Biochemist: The target is the bacterial Frizzy aggregation protein FrzB.

Target sequence: MDLLFFDIGATLYGTDASQVLRIDRALPEDLTLAELGLPHRGNRAIVFDTPEGEAHLKVDAVHGVRSIPVNSLRRMPPTAGAAAYAVGVCLEEARTVLLIDLVETARTQGRH

Starting minibinder sequence: MNREAVLKFFKEEGYTAKEAIITLIAYVGAVSNSEDDLEFLMEVIENLKNELTPEDVKFLIELARQVFKPKRAEKVVKVLEEVLKELEQ

The two are predicted to dock like this:
């Protein structure tokens, strides 16, 4: 599975790269996830598709795409809590990587 | 967090004790601010301790120190260090 790796704050995250359109300069209106920490240094955004169109997630840094064996991935329990955007973990030796669903991230921020 | 549903999920999906604890450390350390979730993690560690090797526990100690803020890390690491003592006796 191809994962795009990125930072928000001090924490490393990953997401399914197949939904990522491009990396752009962040805009003031771009989504953030305060629960994961606010970007402090980055001026980058992950641009991705949603059913409602393109969305942007503001991040501190983008490290690129890596091919990860599926057996290195574990799903988050579906009933772990209200953070539905946190869908799993990647079992990397150096660091545990939290896997984020980008579409669910946008829905969490856009729920009104 | 729904503790019973989470435990059922780990069992039905065939997570090892190490994998279940890694997953909870990641969630509780990076996503949750709930003290109830932290207590659940520590309870899971205690309940699954006999399925861990000393090497697993050493890895989990280092992981908890990386993921949690210092005060929360102290609580989790204390539990893991007691487990390590029990396994190495």
């Amino acid at each position: 599975m191809d994962l795009l790796f990125f930072d928000i704050g001090a924490t490393l995250y990953g997401t399914d790269a197949s939904q990522v359109l491009r990396i752009d300069r962040a805009l003031p209106e771009d989504l953030t996830l305060a629960e994961l920490g606010l970007p402090h240094r980055g001026n980058r955004a992950i641009v991705f598709d949603t059913p409602e169109g393109e969305a942007h997630l503001k991040v501190d840094a983008v490290h690129g795409v890596r091919s990860i064996p599926v057996n290195s991935l574990r799903r988050m329990p579906p009933t772990a809590g209200a953070a539905a955007y946190a869908v799993g973990v990647c079992l990397e030796e150096a660091r545990t990587v939290l896997l984020i669903d980008l579409v669910e991230t946008a829905r969490t921020q856009g729920r009104h | 967090m729904n503790r019973e549903a989470v435990l059922k999920f780990f069992k039905e999906e065939g997570y090892t004790a190490k994998e279940a604890i890694i997953t909870l450390i990641a969630y509780v350390g990076a996503v949750s601010n709930s003290e109830d979730d932290l207590e659940f993690l520590m309870e899971v560690i205690e309940n699954l301790k006999n399925e861990l090797t000393p090497e697993d526990v050493k890895f989990l100690i280092e992981l908890a120190r990386q993921v949690f803020k210092p005060k929360r890390a102290e609580k989790v690491v204390k539990v893991l260090e007691e487990v390590l003592k029990e396994l190495e006796q």

Structural biologist: All the structures and changes in binding discussed here are predictions, not measurements.

Biochemist: What happens in the first trial, with binder mutations F9E, Y15E and V31N?

Structural biologist: Predicted binding is greatly reduced, and no reliable pose emerges. Originally, F9 in binder helix 1 covers target residues R75 through P78, while loop residue Y15 rests on target R74 and hydrogen-bonds to the R75 backbone. V31 makes only glancing contact. Losing the aromatic rings probably hurts, though the mutations aren't separated. The starting design remains our baseline.

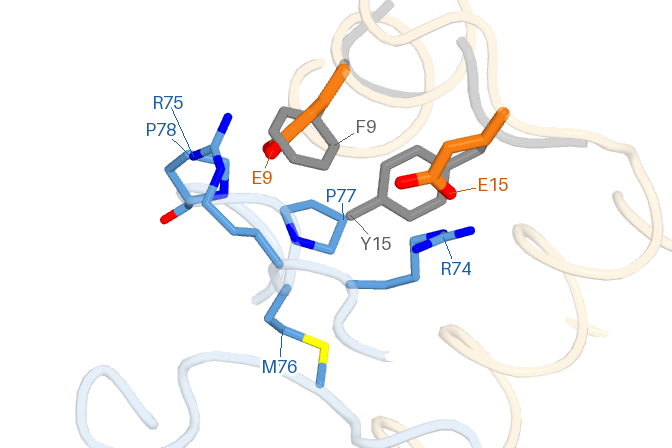
F9E and Y15E overlaid on the earlier pose near target R74 through P78, with old side chains gray, new ones orange and target residues blue. These views use one predicted model apiece and draw its polar contacts as dashes; the description keeps to bonds found in a majority of the models.

Biochemist: What about A30R, in helix 2?

Structural biologist: Predicted affinity is higher. Alanine scarcely reaches target T11, E35 and L98, whereas arginine lies against T11, suggesting that a longer side chain bridges a gap. Binder F59 also gains contact with target A94. A30R joins the baseline.

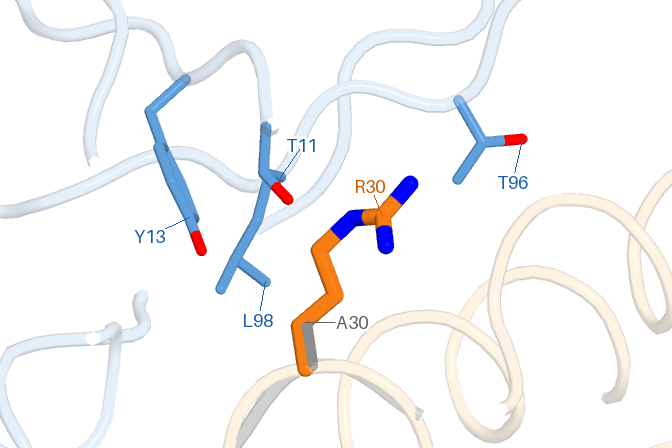
A30R beside target T11, Y13, T96 and L98.

Biochemist: How do Y27F and V67F fare together?

Structural biologist: The pair is predicted to stabilize the complex. In helix 2, position 27 gives up its hydrogen bond to the target's A80 backbone, but keeps target M76 and A83 and adds T79. In helix 4, V67 has no lasting contact, while F67 reaches target T11 and T96. Binder R30 also gains target L36 and L98, although F59 loses target A94. More nonpolar packing could explain the gain, but neither mutation can take sole credit. Both are kept.

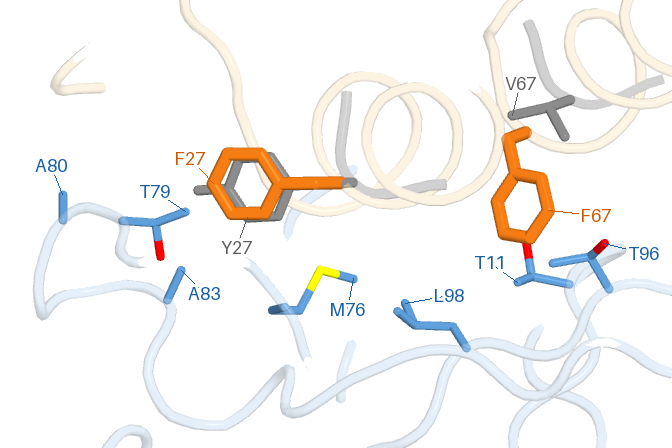
Y27F and V67F with target T11, M76, T79, A80, A83 and T96.

Biochemist: And the trial combining L63Y with K69D?

Structural biologist: It ranks lower, so neither is kept. Position 63, in helix 4, touches target T96 with either side chain. Loop residue K69 contacts target L36 and hydrogen-bonds to its backbone; the shorter, negatively charged aspartate does neither. Binder F27, R30 and F67 also lose some packing. The cause might be the lost lysine interactions, crowding by tyrosine, or both.

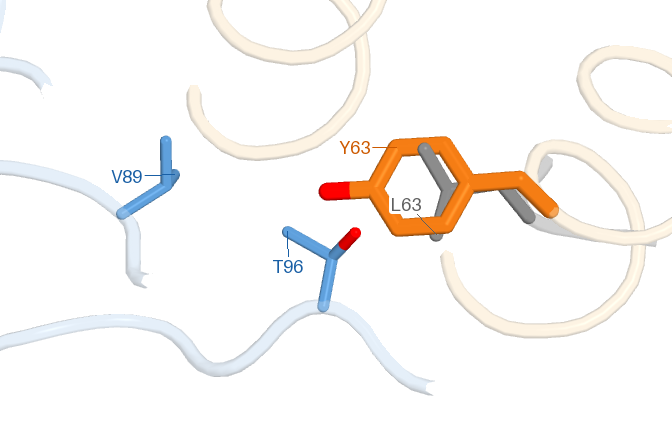
L63Y beside target V89 and T96.

Biochemist: What does Y15W do in the loop after helix 1?

Structural biologist: Predicted affinity is lower, and Y15 stays. Tryptophan lies against target R74 and R75 but lacks tyrosine's hydrogen bond to the R75 backbone. Binder R30 also slips from target L36 and L98. I infer that a larger ring cannot make up for a well-placed hydroxyl.

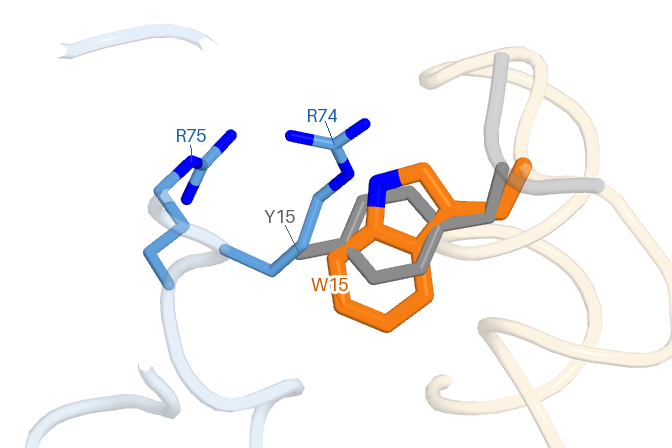
Y15W beside target R74 and R75.

Biochemist: What about F59Y, in helix 4?

Structural biologist: The calculation favors it. Phenylalanine only grazes target T96, whereas tyrosine hydrogen-bonds to that residue's backbone and side chain. A hydroxyl can both donate and accept hydrogen bonds, which seems to suit this polar spot on a target strand. Y59 enters the baseline.

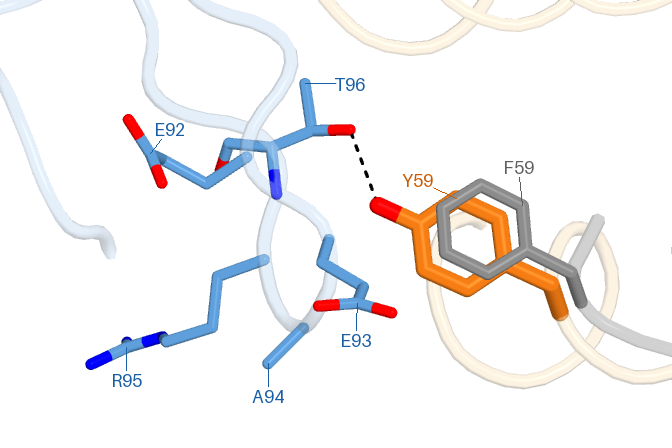
F59Y alongside target residues E92 through T96.

Biochemist: How does a trial of F27Y, Y59F and L63A compare?

Structural biologist: Predicted binding is essentially unchanged, and the baseline stands. Either ring at 27 meets target M76, T79 and A83. Y59F removes the hydrogen bonds to target T96, and L63A removes most of leucine's contact with it. Meanwhile, binder K69 regains its packing and backbone hydrogen bond with target L36, and binder R30 reaches target L38. Those gains may offset the losses, but the contacts don't settle that.

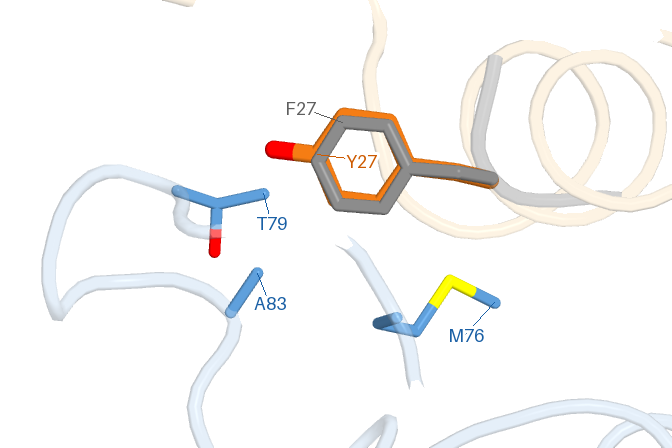
F27Y beside target M76, T79 and A83.

Biochemist: What happens with N33R, in the loop after helix 2?

Structural biologist: It ranks about level and isn't adopted. Asparagine has no persistent partner, and arginine merely brushes target A34 and E35, with no salt bridge. Binder Q66 gains a hydrogen bond to the target's T96 backbone, without evident benefit.

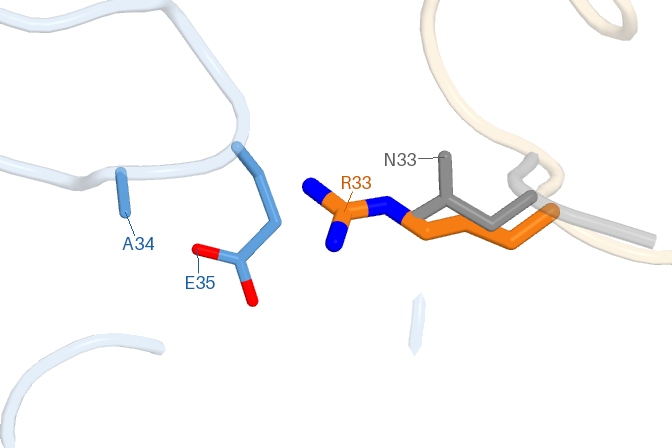
N33R near target A34 and E35.

Biochemist: And E19R together with F67I?

Structural biologist: They are strongly disfavored by the calculation, which finds no dependable binding arrangement. In the baseline, E19 on helix 2 forms a salt bridge with target R74 and touches L91, while binder F67 meets target T11, T96 and L98. Arginine would put like charges together, and isoleucine has less reach than phenylalanine. Either could contribute, and neither is kept.

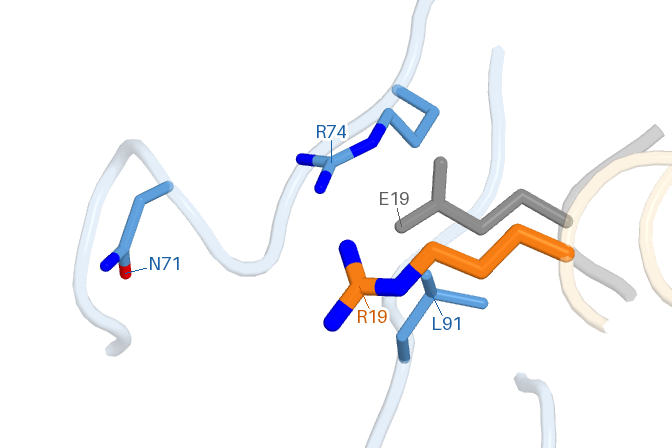
E19R with target N71, R74 and L91.

Biochemist: What does V31F do, in helix 2?

Structural biologist: Predicted binding is reduced. Valine now nestles against target A83, Y85 and A86. Phenylalanine keeps those neighbors and adds target L98, so the contacts alone don't explain the drop. The ring may be too bulky to sit comfortably. V31 stays.

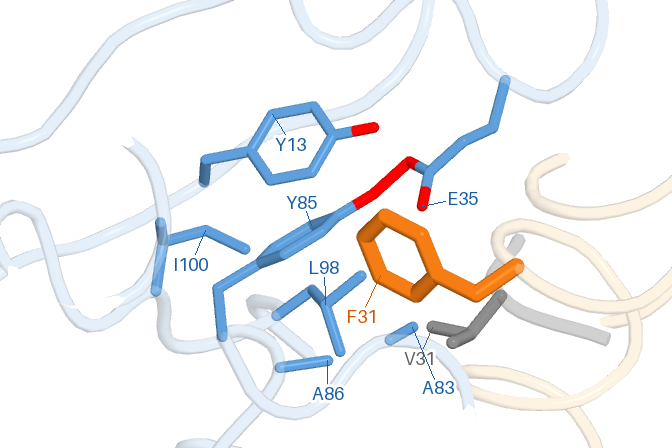
V31F among target E35, A83, Y85, A86 and L98.

Biochemist: How about A5S, in helix 1?

Structural biologist: Predicted affinity is about the same. Both alanine and serine just skim target P78, so the added hydroxyl appears to have little to engage. The baseline keeps alanine.

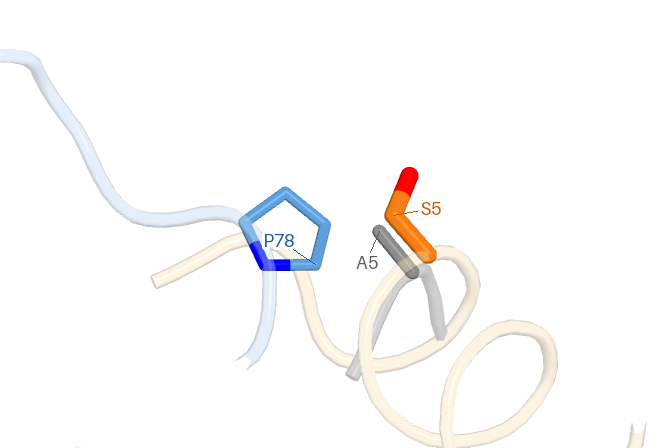
A5S near target P78.

Biochemist: What comes of T23Y, in helix 2?

Structural biologist: It ranks far lower, with no trustworthy pose. Threonine sits against target M76, and a much larger aromatic side chain probably cannot fit there without pushing the helix away. T23 is retained.

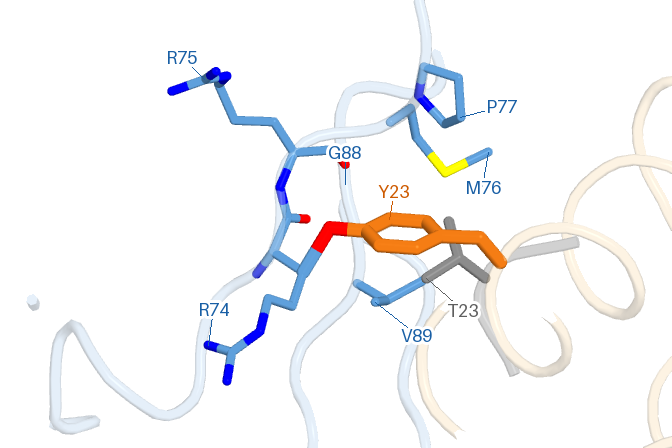
T23Y with target R74 through P77, G88 and V89.

Biochemist: What about the trial with V6A, R30K and K58R?

Structural biologist: Predicted binding is improved. In helix 1, position 6 still touches target P77, which binder M1 now meets too. K30 preserves arginine's packing and hydrogen bond with target T11 but drops target L36 and L98. Position 58, in helix 4, has no sustained contact either way. These contacts don't clearly explain the gain or single out a mutation. All three enter the baseline.

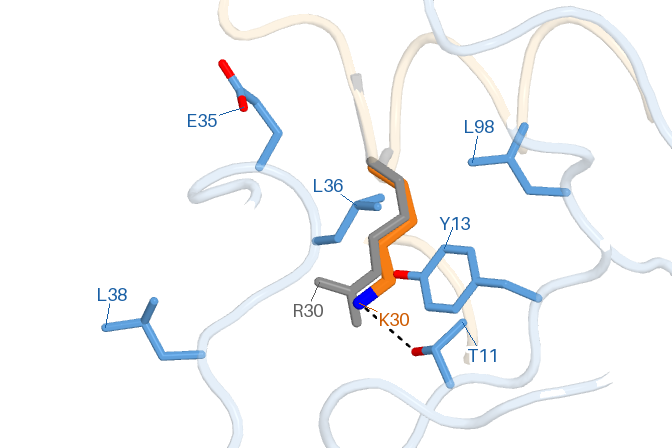
R30K with target T11, Y13, E35, L36, L38 and L98.

Biochemist: How does V31F behave on this baseline?

Structural biologist: Predicted affinity is much lower. Beyond valine's target neighbors, A83, Y85 and A86, the ring reaches E35, L36 and L98. Elsewhere, binder M1 loses target P77, and binder F27 trades target T79 for A80. That suggests the extra bulk shifts how the binder sits, so more contact need not mean a better fit. Valine stays.

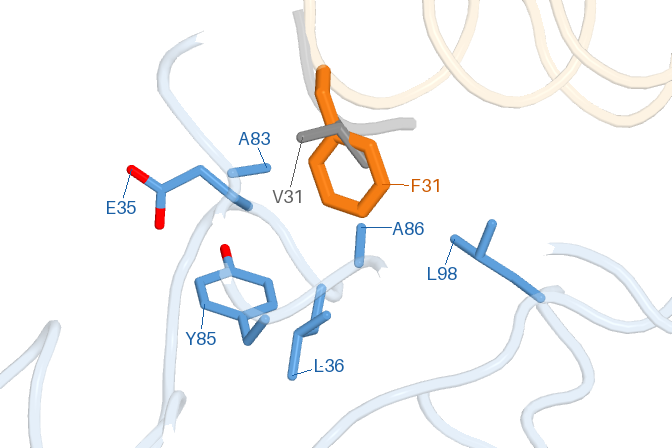
V31F among target E35, L36, A83, Y85, A86 and L98.

Biochemist: And E62R, in helix 4?

Structural biologist: The calculation shows no real preference. Neither side chain keeps contact with the target, which probably explains why reversing the charge matters so little. The baseline retains E62.

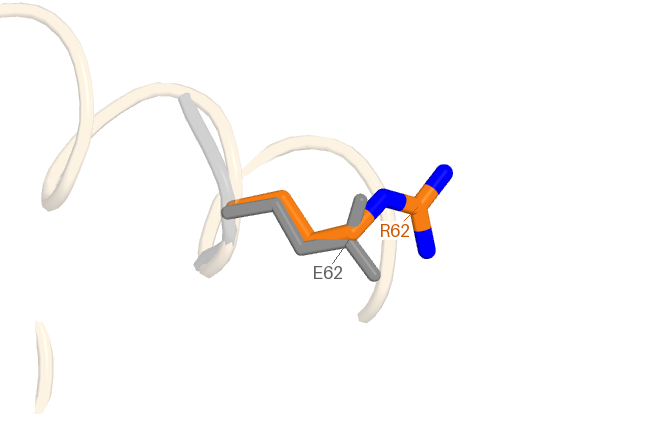
E62R, with no target residue close enough to be drawn.

Biochemist: What happens with A26W, in helix 2?

Structural biologist: It is predicted to destabilize the complex severely, leaving no convincing pose. Alanine only lightly touches target M76, V89 and L98, but light contact doesn't guarantee spare room. Tryptophan likely overfills the space between helix and target. A26 stays.

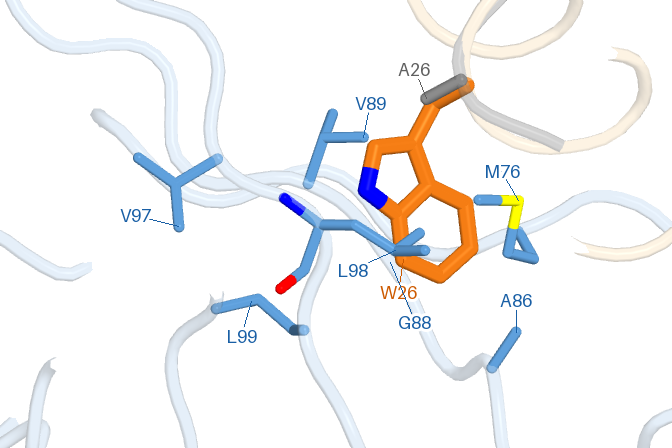
A26W overlaid on the earlier pose, near target M76, V89 and L98.

Biochemist: How do K30A, Y59F and K71E fare?

Structural biologist: That trial ranks lower, and none is adopted. K30A removes the packing and hydrogen bond with target T11, while Y59F removes the hydrogen bonds to target T96. Position 71, in helix 5, has no stable target partner before or after. Binder Q66 gains a hydrogen bond to the target's T96 backbone, apparently too little to compensate. The losses at 30 and 59 are plausible causes, consistent with their earlier single mutations.

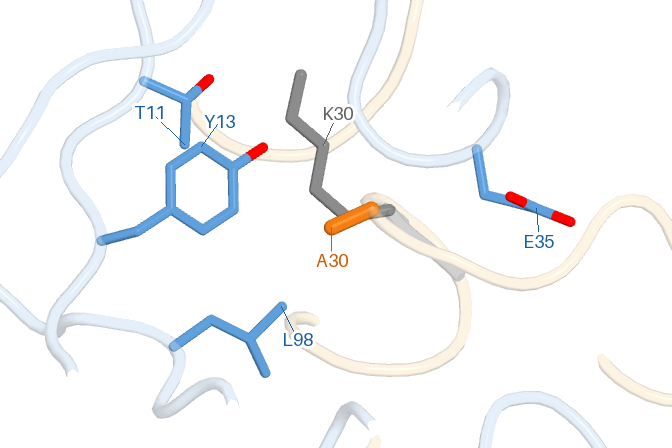
K30A beside target T11, Y13, E35 and L98.

Biochemist: What does F67A do by itself?

Structural biologist: Predicted binding is sharply reduced. Phenylalanine leans on target T96, which alanine hardly reaches. Binder K30 also switches its hydrogen bond from target T11 to the T96 backbone, and binder V31 loses target A86. The ring seems both to supply packing and to hold nearby contacts in place, and it stays in the baseline.

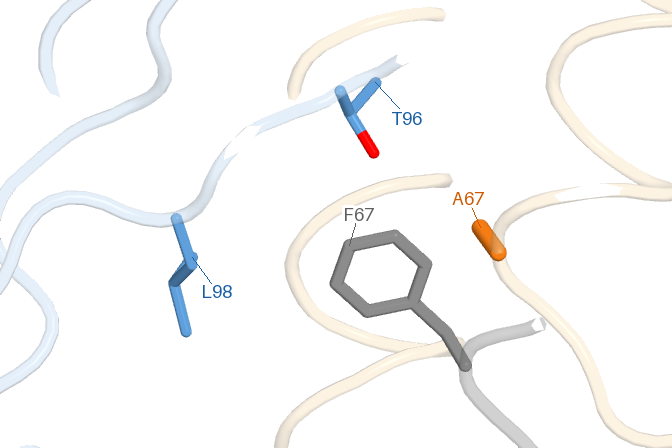
F67A beside target T96 and L98.

Biochemist: And V31R?

Structural biologist: The calculation strongly disfavors it. Arginine keeps valine's contacts with target A83, Y85 and A86 and adds a salt bridge to E35. However, binder M1, E19 and F27 lose packing against target P77, R74 and T79, respectively. As with phenylalanine, a large side chain here seems to disturb the wider fit. V31 is retained.

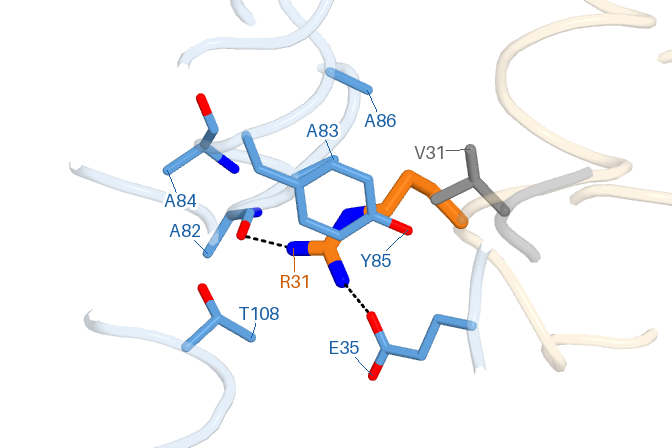
V31R with target E35, A83, Y85 and A86.

Biochemist: Which design is best overall?

Structural biologist: The baseline carrying V6A, Y27F, A30K, K58R, F59Y and V67F relative to the start. Its predicted affinity is far higher than the starting design's.

Final sequence: MNREAALKFFKEEGYTAKEAIITLIAFVGKVSNSEDDLEFLMEVIENLKNELTPEDVRYLIELARQFFKPKRAEKVVKVLEEVLKELEQ

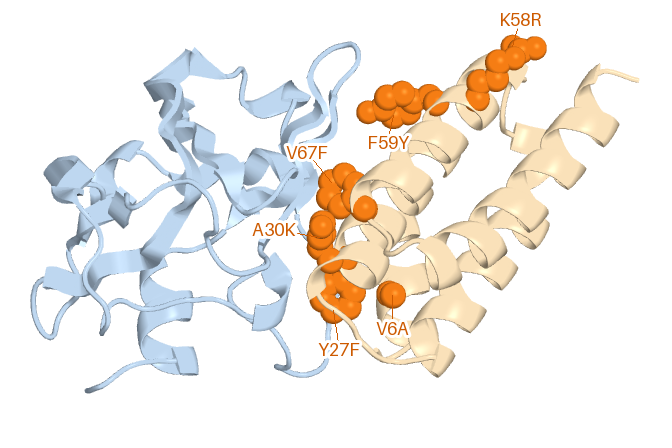
The final complex, with the target pale blue, the binder pale orange and side chains that differ from the start as orange spheres.

Biochemist: So what does this target want from a binder?

Structural biologist: Along the target's R74 to P78 stretch, the predictions favor a binder with aromatic packing from F9 and F10, a backbone hydrogen bond from Y15, and acidic E13 and E19 paired with target R75 and R74. These contacts are present from the start, though only Y15 is tested alone.

On binder helix 2, they favor an aromatic ring at 27 against target M76, and lysine or arginine at 30 reaching target T11. On helix 4, they favor phenylalanine at 67 and a hydrogen-bonding tyrosine at 59, both meeting target T96, although one combination loses that hydroxyl at no net cost.

The mutations tried at binder positions 5, 33 and 62 make little predicted difference. The calculations argue against tryptophan at 15, shrinking F67 and, less certainly, a positive charge at 19. They consistently disfavor bulk at 23, 26 and 31, where compact threonine, alanine and valine appear to let helix 2 sit close to the target.